Substitutions in a minibinder against molybdopterin converting factor

Target, molybdopterin converting factor from Actinomycetaceae: MTISPAFAVITVSDRAARGEYPDRSGPLAQEMLRELGEVVSYDVVPDGVDSVQQAVYQAIDAGANVVITSGGTGITTRDQTPQALEGIIKYEIPGIPALIREKSKVITAALTRCIAGVVEHNDKRAMAICLPGSPSGVAEAIDIMSPLLDHIADQLNDGDHVRGHAHGHKHHGHAHKHHDHDHRHGHKHAGHKHDDHAHTHATYELQNLRTSTECTATEVMIARVSEDPIDMDELNEAVRMDVAGAEVSFCGRVRNHDQQRGVESIYYVAHPSAADALTHIVDSVARESGCHRIAVAHRFGTLNVGDVALGIAVSSSHRQEAYATMMELTERIKMELPLWKKQEFTDGSSAWSGML

Starting minibinder: MSRIPKADAEELLRDLKEMLEEGAEVGMPYTHAEVALYYAHQIGMIDEEILEELIELLEEAKEEGLSAEEIYEVLKEFINKHRE

Predicted starting complex, target first:
Amino acid sequence: MTISPAFAVITVSDRAARGEYPDRSGPLAQEMLRELGEVVSYDVVPDGVDSVQQAVYQAIDAGANVVITSGGTGITTRDQTPQALEGIIKYEIPGIPALIREKSKVITAALTRCIAGVVEHNDKRAMAICLPGSPSGVAEAIDIMSPLLDHIADQLNDGDHVRGHAHGHKHHGHAHKHHDHDHRHGHKHAGHKHDDHAHTHATYELQNLRTSTECTATEVMIARVSEDPIDMDELNEAVRMDVAGAEVSFCGRVRNHDQQRGVESIYYVAHPSAADALTHIVDSVARESGCHRIAVAHRFGTLNVGDVALGIAVSSSHRQEAYATMMELTERIKMELPLWKKQEFTDGSSAWSGML
Amino acid sequence: MSRIPKADAEELLRDLKEMLEEGAEVGMPYTHAEVALYYAHQIGMIDEEILEELIELLEEAKEEGLSAEEIYEVLKEFINKHRE
Repeated sequence: MTISPAFAVITVSDRAARGEYPDRSGPLAQEMLRELGEVVSYDVVPDGVDSVQQAVYQAIDAGANVVITSGGTGITTRDQTPQALEGIIKYEIPGIPALIREKSKVITAALTRCIAGVVEHNDKRAMAICLPGSPSGVAEAIDIMSPLLDHIADQLNDGDHVRGHAHGHKHHGHAHKHHDHDHRHGHKHAGHKHDDHAHTHATYELQNLRTSTECTATEVMIARVSEDPIDMDELNEAVRMDVAGAEVSFCGRVRNHDQQRGVESIYYVAHPSAADALTHIVDSVARESGCHRIAVAHRFGTLNVGDVALGIAVSSSHRQEAYATMMELTERIKMELPLWKKQEFTDGSSAWSGML
Repeated sequence: MSRIPKADAEELLRDLKEMLEEGAEVGMPYTHAEVALYYAHQIGMIDEEILEELIELLEEAKEEGLSAEEIYEVLKEFINKHRE
């Protein structure tokens, strides 16, 4: 007989606890966890070590053997949930938060301080797991953890379980990304206003041209990490070609504010591996792309408001390939390129932020 | 070997402490320390000779599996030895 998980959900938020903001993460977590076991309690508590610890103990007293907290896992001074849990965890299970970070589709998962561990209270044992506070972060983490939750409940009972049915989760683990290159089934220029005799010569030239272009792999024209200012005209010209009916470009520029503070300047710091990392990202995307040409440049060093930090240009036969490639490039660069920025604000303060 | 101006050494130590603490929270203390060191060199707080020595110390710390706090103390000792 398999021990079913008994879940508690605790939302950790000063604003939600004061009623200033509706909790959207807690109800979503409860809905998802009810597919896996029973939800025995739900609480919304303010940030802080004492409030979180008391809420966890109350959840265990209510019969939970898996306690999920949401919120308080960032790097701000009010984000104290990991410290609260560290104060009551008997032994840590570092594989759980590592798996969540590894499988996460968002770069900011690297900034979360999620931990998991066993808590003992009143002769009961429960797994406490702290998760990010956003609805999407909670949903992603629960989805990633779902195959493990039955095993957690069994191990908390010292492995004393009867042989149960196999857990039939087979929908795991697709990052849903289809790189469909069917857009390359050719441009036939039907519908020309022609007489028949002129059409014969144009038809022959078009057929030969299509055959040549259908064999051409995606070319990476520029993949550069440099302190030099980015020239978007250079990038656009590098990808331009007669057979490309679509060109798409992207500019990431320095804004004049961040977090309601005026920005004086930004310094982008490139890890020495950044150039190789950019080349790897762009080559990888190019192998799965239906595009003709790609050009990418990222700047480092001191940038002023309005300067281009990241420039991308893509050309393809049709717009769908160009849009898809542009989205993949910007996503991969944001997630994988080892650059950090240090912002200098007009009030004299500074702050680091990074991509890892 | 050159010396690090006092104000630059103080700023570098603040950056290293902040970056190592953040790096430890996400399991990447060595990478975060590297970024702080390369920044310091790129803006002129330290010269290339000092950068190379600090990077070597960081690589040794990585091989030994030192914690973020232990890394900070190793780098701090070197920086203080070479400050004005």

Every structure and every effect on binding described here is a computational prediction, not a measurement.

1. Problem: Is predicted binding to the target diminished in the E34L/Y38M variant? Solution: Yes, diminished. In the starting binder, E34 on helix 2 hydrogen-bonds to and rests against target H271, while binder Y38 lies against target P272. The variant cannot be placed reliably on the target, so its contacts are unknown. Leucine's inability to make that hydrogen bond is a plausible cause, but this pairing cannot separate the substitutions. The starting design remains the parent sequence, on which the next variant is built.

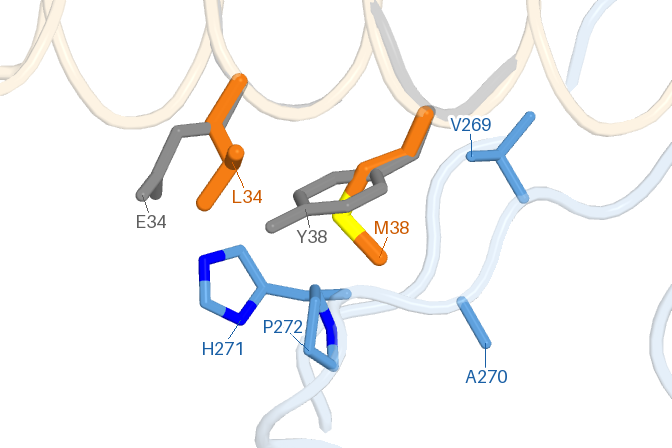
E34L/Y38M laid onto the earlier pose near target V269, A270, H271 and P272, with old side chains gray, new ones orange and target residues blue. Here and below, any dashes link polar atoms that lie close in one sampled model; only those that persist from model to model count as bonds in the text.

2. Problem: Could you tell me whether the D15S/H32M variant is expected to lose or gain affinity relative to the parent sequence? Solution: It is expected to lose affinity. Binder D15, on helix 1, forms a salt bridge with target K342 and touches target W352, and binder H32, on helix 2, leans on target W340. No dependable bound arrangement emerges for the variant. Serine lacks the charge to pair with lysine, which may explain the loss, though H32M could contribute. Neither substitution is kept.

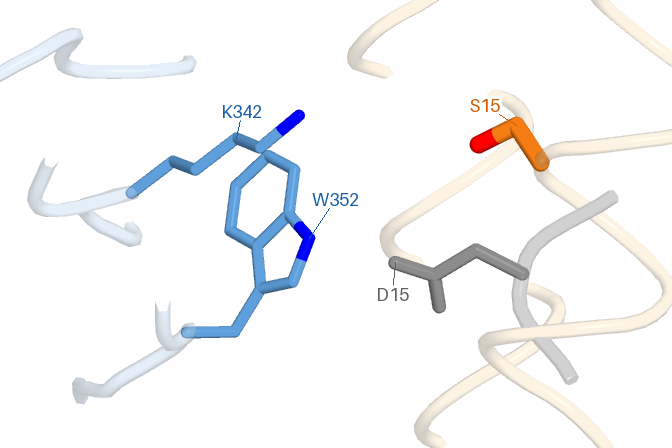
D15S with target K342 and W352.

3. Problem: Does E22Q/I43T make this binder stickier to the target in the model? Solution: Yes, it is predicted to be stickier. Binder E22, on helix 1, has no lasting contact, whereas Q22 sits against target W352 and hydrogen-bonds to its backbone. On helix 2, binder T43 meets target Y267 as isoleucine did. Glutamine's amide can donate a hydrogen bond where glutamate cannot, an appealing explanation, but the binder also shifts and neither substitution is tested alone. This variant becomes the parent sequence.

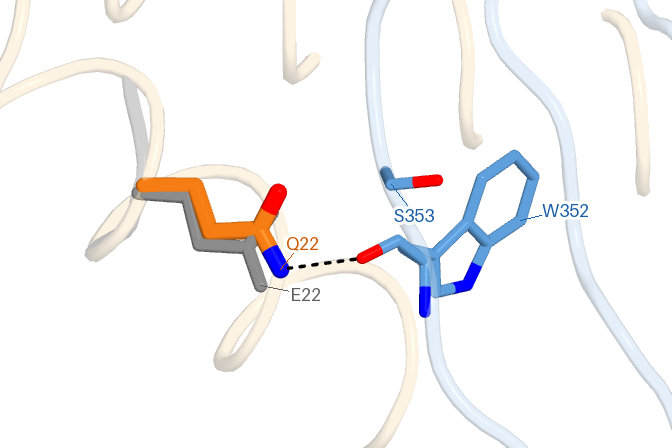
E22Q beside target W352 and S353, with the old binder laid onto the new pose.

4. Problem: Is computed binding diminished in the T43F variant? Solution: Yes, diminished. Phenylalanine still contacts target Y267, but the binder moves and its neighboring Q42 loses a hydrogen bond to that tyrosine. The ring is probably too bulky to fit without disturbing this part of helix 2. The parent sequence keeps T43.

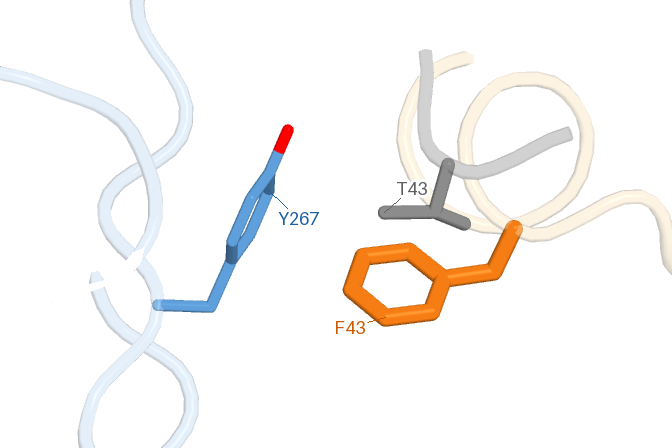
T43F with target Y267.

5. Problem: Would you kindly say whether T43V/G65D loses or gains predicted affinity? Solution: Neither gain nor loss. Valine, close to threonine in size and shape, preserves the contact with target Y267, suggesting that the hydroxyl is dispensable. Binder G65, in a loop, only grazes target S134 and P135, and D65 has no consistent partner in the shifted pose. The parent sequence is unchanged.

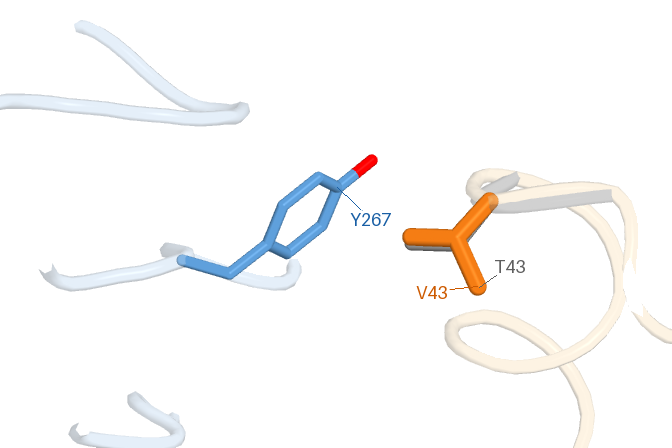
T43V beside target Y267, with the old binder laid onto the new pose.

6. Problem: Is L57K/E64L predicted to make the binder stickier? Solution: No, about equally sticky. On binder helix 3, L57 rests on target Y21, and E64 brushes target residues including Y21, R24 and S134. After substitution the pose changes and neither position stays in contact. Those contacts therefore seem to contribute little. The parent sequence stands.

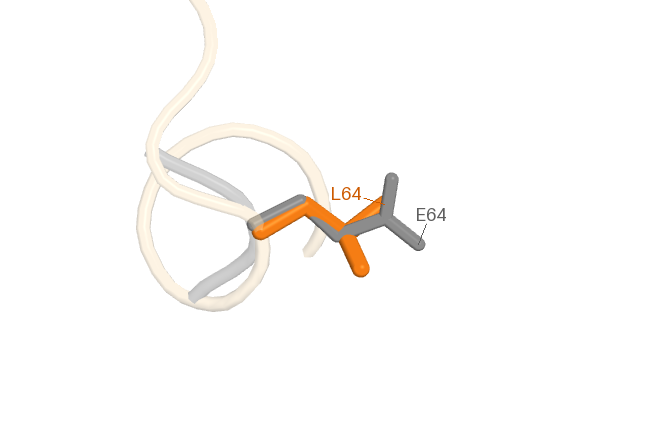
E64L, with the old binder laid onto the new pose and no target residue near enough to draw.

7. Problem: Is modelled binding diminished in the Y38M variant? Solution: No; it is enhanced. Binder Y38 contacts target P272, while M38, with the binder repositioned, reaches both P272 and the target's strand residue V269. A flexible, nonpolar side chain likely follows this hydrophobic surface better than a rigid ring. The result also points to E34L as the liability in variant 1. Y38M joins the parent sequence.

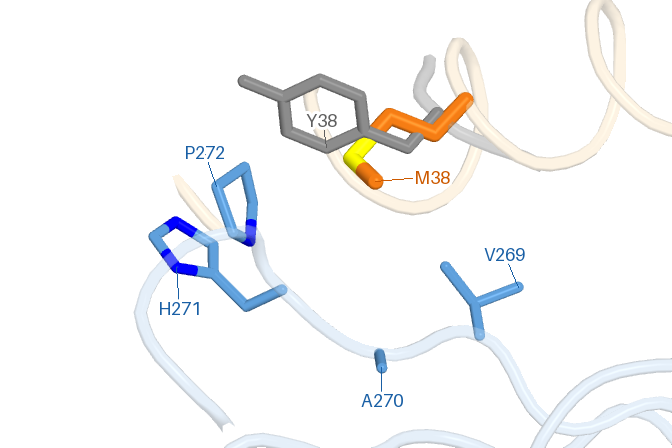
Y38M with target V269, A270, H271 and P272.

8. Problem: Could you tell me whether E34L/F78Y loses or gains computed affinity relative to the parent sequence? Solution: It is predicted to lose a great deal. The hydrogen bond from binder E34 to target H271 disappears, leaving L34 just skimming the histidine in an altered pose. Binder position 78, on helix 4, has no persistent contact as either phenylalanine or tyrosine. Suspicion falls on E34L, although F78Y could act through the binder's fold. Both are discarded.

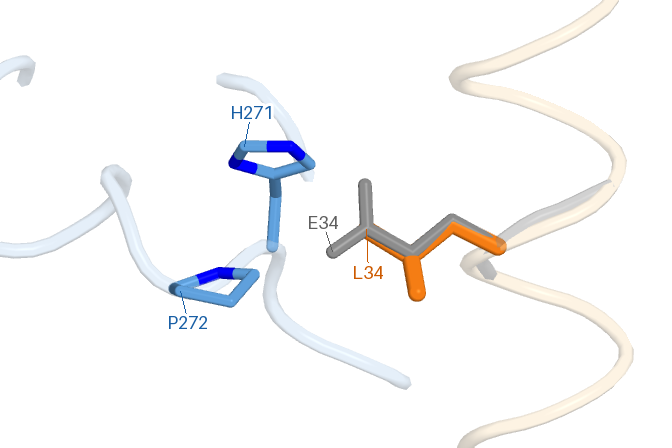
E34L near target H271 and P272, with the old binder laid onto the new pose.

9. Problem: Does E34L alone make the binder stickier in the model? Solution: No, it is predicted to be far less sticky. L34 loses hold of target H271, the binder shifts, and its loop residue M28 comes away from target W340. This substitution is thus enough for a large loss without F78Y. Glutamate probably helps position helix 2 by accepting a hydrogen bond from the histidine, which a hydrocarbon side chain cannot do. E34 stays.

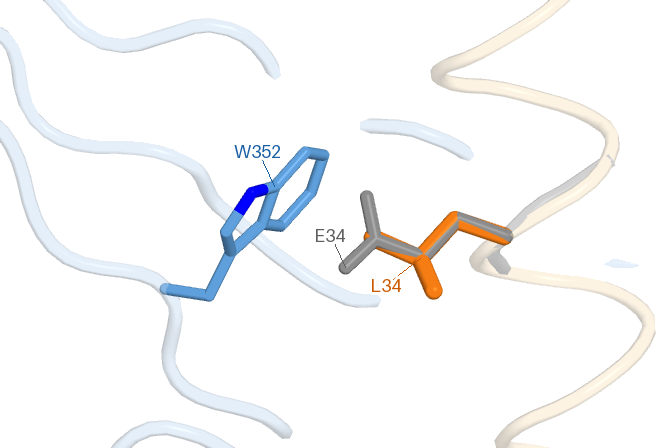
E34L with target W352 drawn and the old binder laid onto the new pose.

10. Problem: Is predicted binding diminished in the L51Y/K62E variant? Solution: No; it is enhanced. Both positions lie on binder helix 3, and neither holds a contact with the target before or after. The pose moves, but the contacts do not explain the gain, and neither substitution can be credited individually. Both enter the parent sequence.

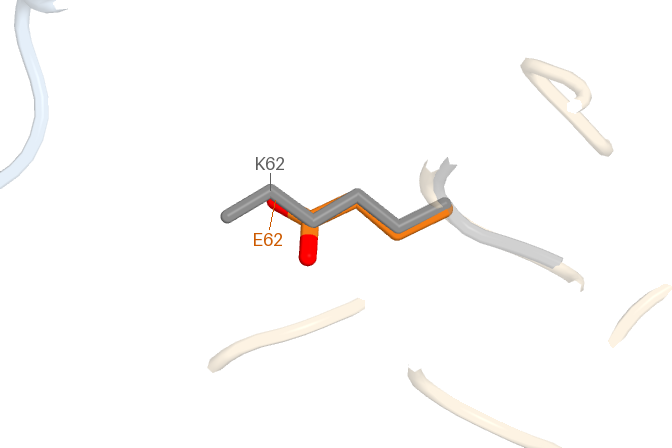
K62E, with the old binder laid onto the new pose and no target residue close enough to show.

11. Problem: Would you please work out whether V35L is expected to lose or gain affinity? Solution: Expected affinity falls sharply. Binder V35, on helix 2, nestles among target V269, W340 and W352. Leucine keeps V269 and W340 but trades W352 for H271 as the binder moves. A new salt bridge between binder E60 and target R15 does not compensate. The site appears to fit valine so closely that an extra carbon displaces the helix. The parent sequence retains V35.

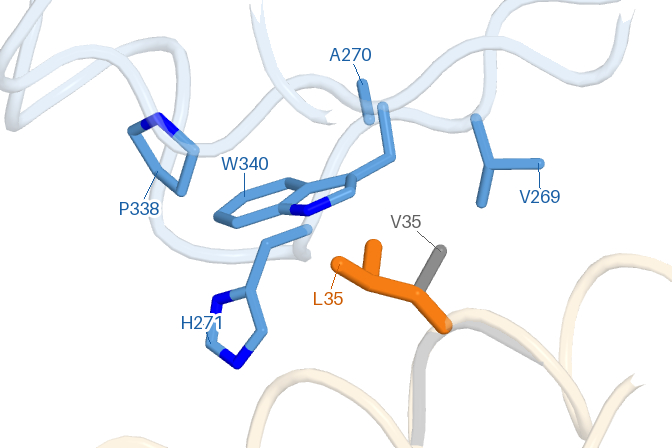
V35L among target V269, A270, H271, P338 and W340, with the old binder laid onto the new pose.

12. Problem: Is M19Q/E64N computed to make the binder stickier? Solution: No, less sticky. Binder M19, on helix 1, spans target W340 and W352, whereas Q19 reaches only W352. In the changed pose, binder N64 meets target Y21, which E64 did not steadily do, and binder E60 settles against target R15 and Y21. A polar amide likely suits the tryptophans less well than methionine does, though E64N may share the blame. Neither is carried forward.

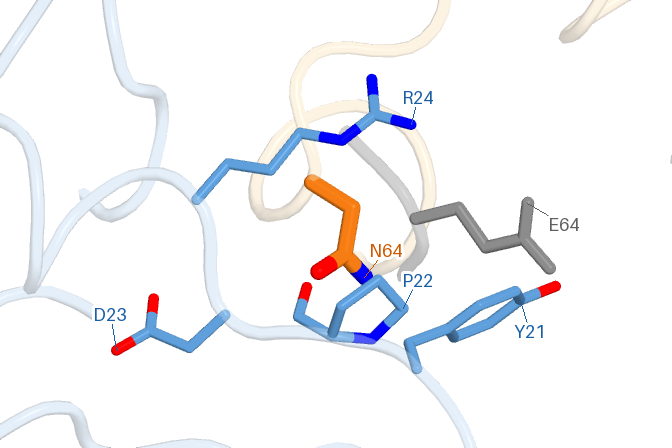
E64N with target Y21, P22, D23 and R24.

13. Problem: Is modelled binding diminished in the D15I/E25W variant? Solution: Yes, greatly. Binder D15 lies against target K342 and W352, with a salt bridge to the former and a hydrogen bond to the latter; I15 keeps only the packing against W352. Binder position 25, also on helix 1, finds no regular partner with either side chain. As the pose shifts, binder V35 loses target W352. Binder Y39 gains a hydrogen bond to target K342, and binder E11 no longer sits near the like-charged target E344, but these changes do not rescue the variant. Together with variant 2, this suggests that the aspartate's charge matters, although neither variant isolates it. The parent sequence is retained.

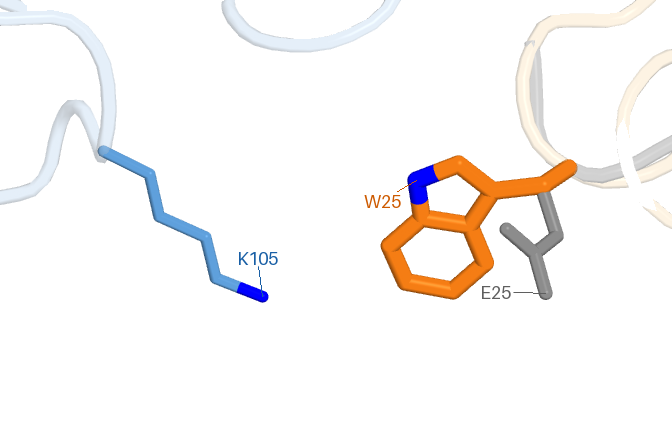
E25W with target K105 drawn and the old binder laid onto the new pose.

14. Problem: Could you tell me whether E59T loses or gains predicted affinity? Solution: Neither gain nor loss. Binder position 59, on helix 3, makes no sustained target contact as glutamate or threonine, which is consistent with a neutral result despite a shift in pose. E59T is not adopted.

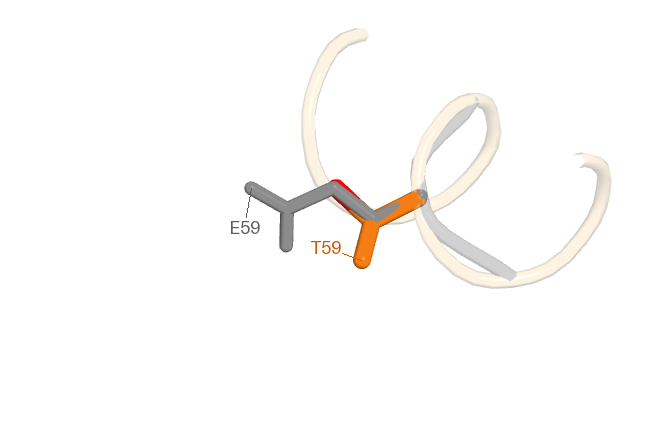
E59T, with the old binder laid onto the new pose and no target residue within drawing range.

The best design overall is variant 10, carrying E22Q/Y38M/I43T/L51Y/K62E. Its interface is modelled with confidence, and it is predicted to bind far better than the start.

Final sequence: MSRIPKADAEELLRDLKEMLEQGAEVGMPYTHAEVALMYAHQTGMIDEEIYEELIELLEEAEEEGLSAEEIYEVLKEFINKHRE

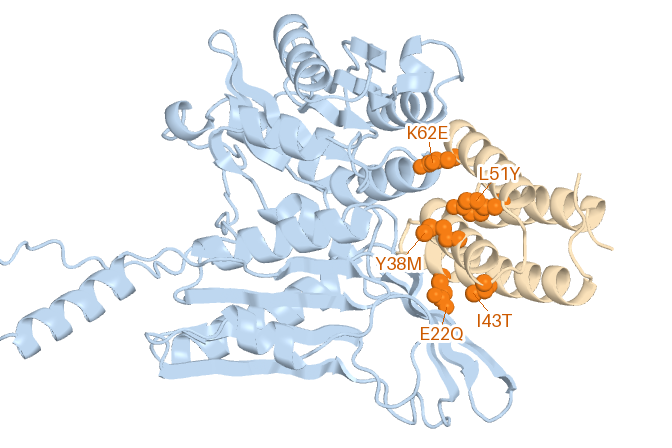
The whole final complex, with the target pale blue, the binder pale orange and side chains that differ from the start as orange spheres.

The predictions favor a binder whose helices 1 and 2 cover target Y267, V269, W340 and W352 with closely fitted, largely nonpolar side chains. On the binder, that means compact valine at 35, flexible methionine at 38 and probably 19, and a small residue such as threonine or valine at 43. Binder M28, T31, H32 and Y39 complete this surface, though none is varied alone.

Around that core, they favor polar partners: binder E34 for target H271 most clearly, then binder D15 for target K342 and W352, binder Q22 for the backbone of target W352, and binder Q42 for target Y267. They disfavor leucine at binder position 35, a bulky ring at 43, and giving up the carboxylate at 34 or, probably, 15. Helix 3 tolerates several substitutions and benefits from L51Y/K62E, but in these models extra contacts there do not make up for a disturbed core.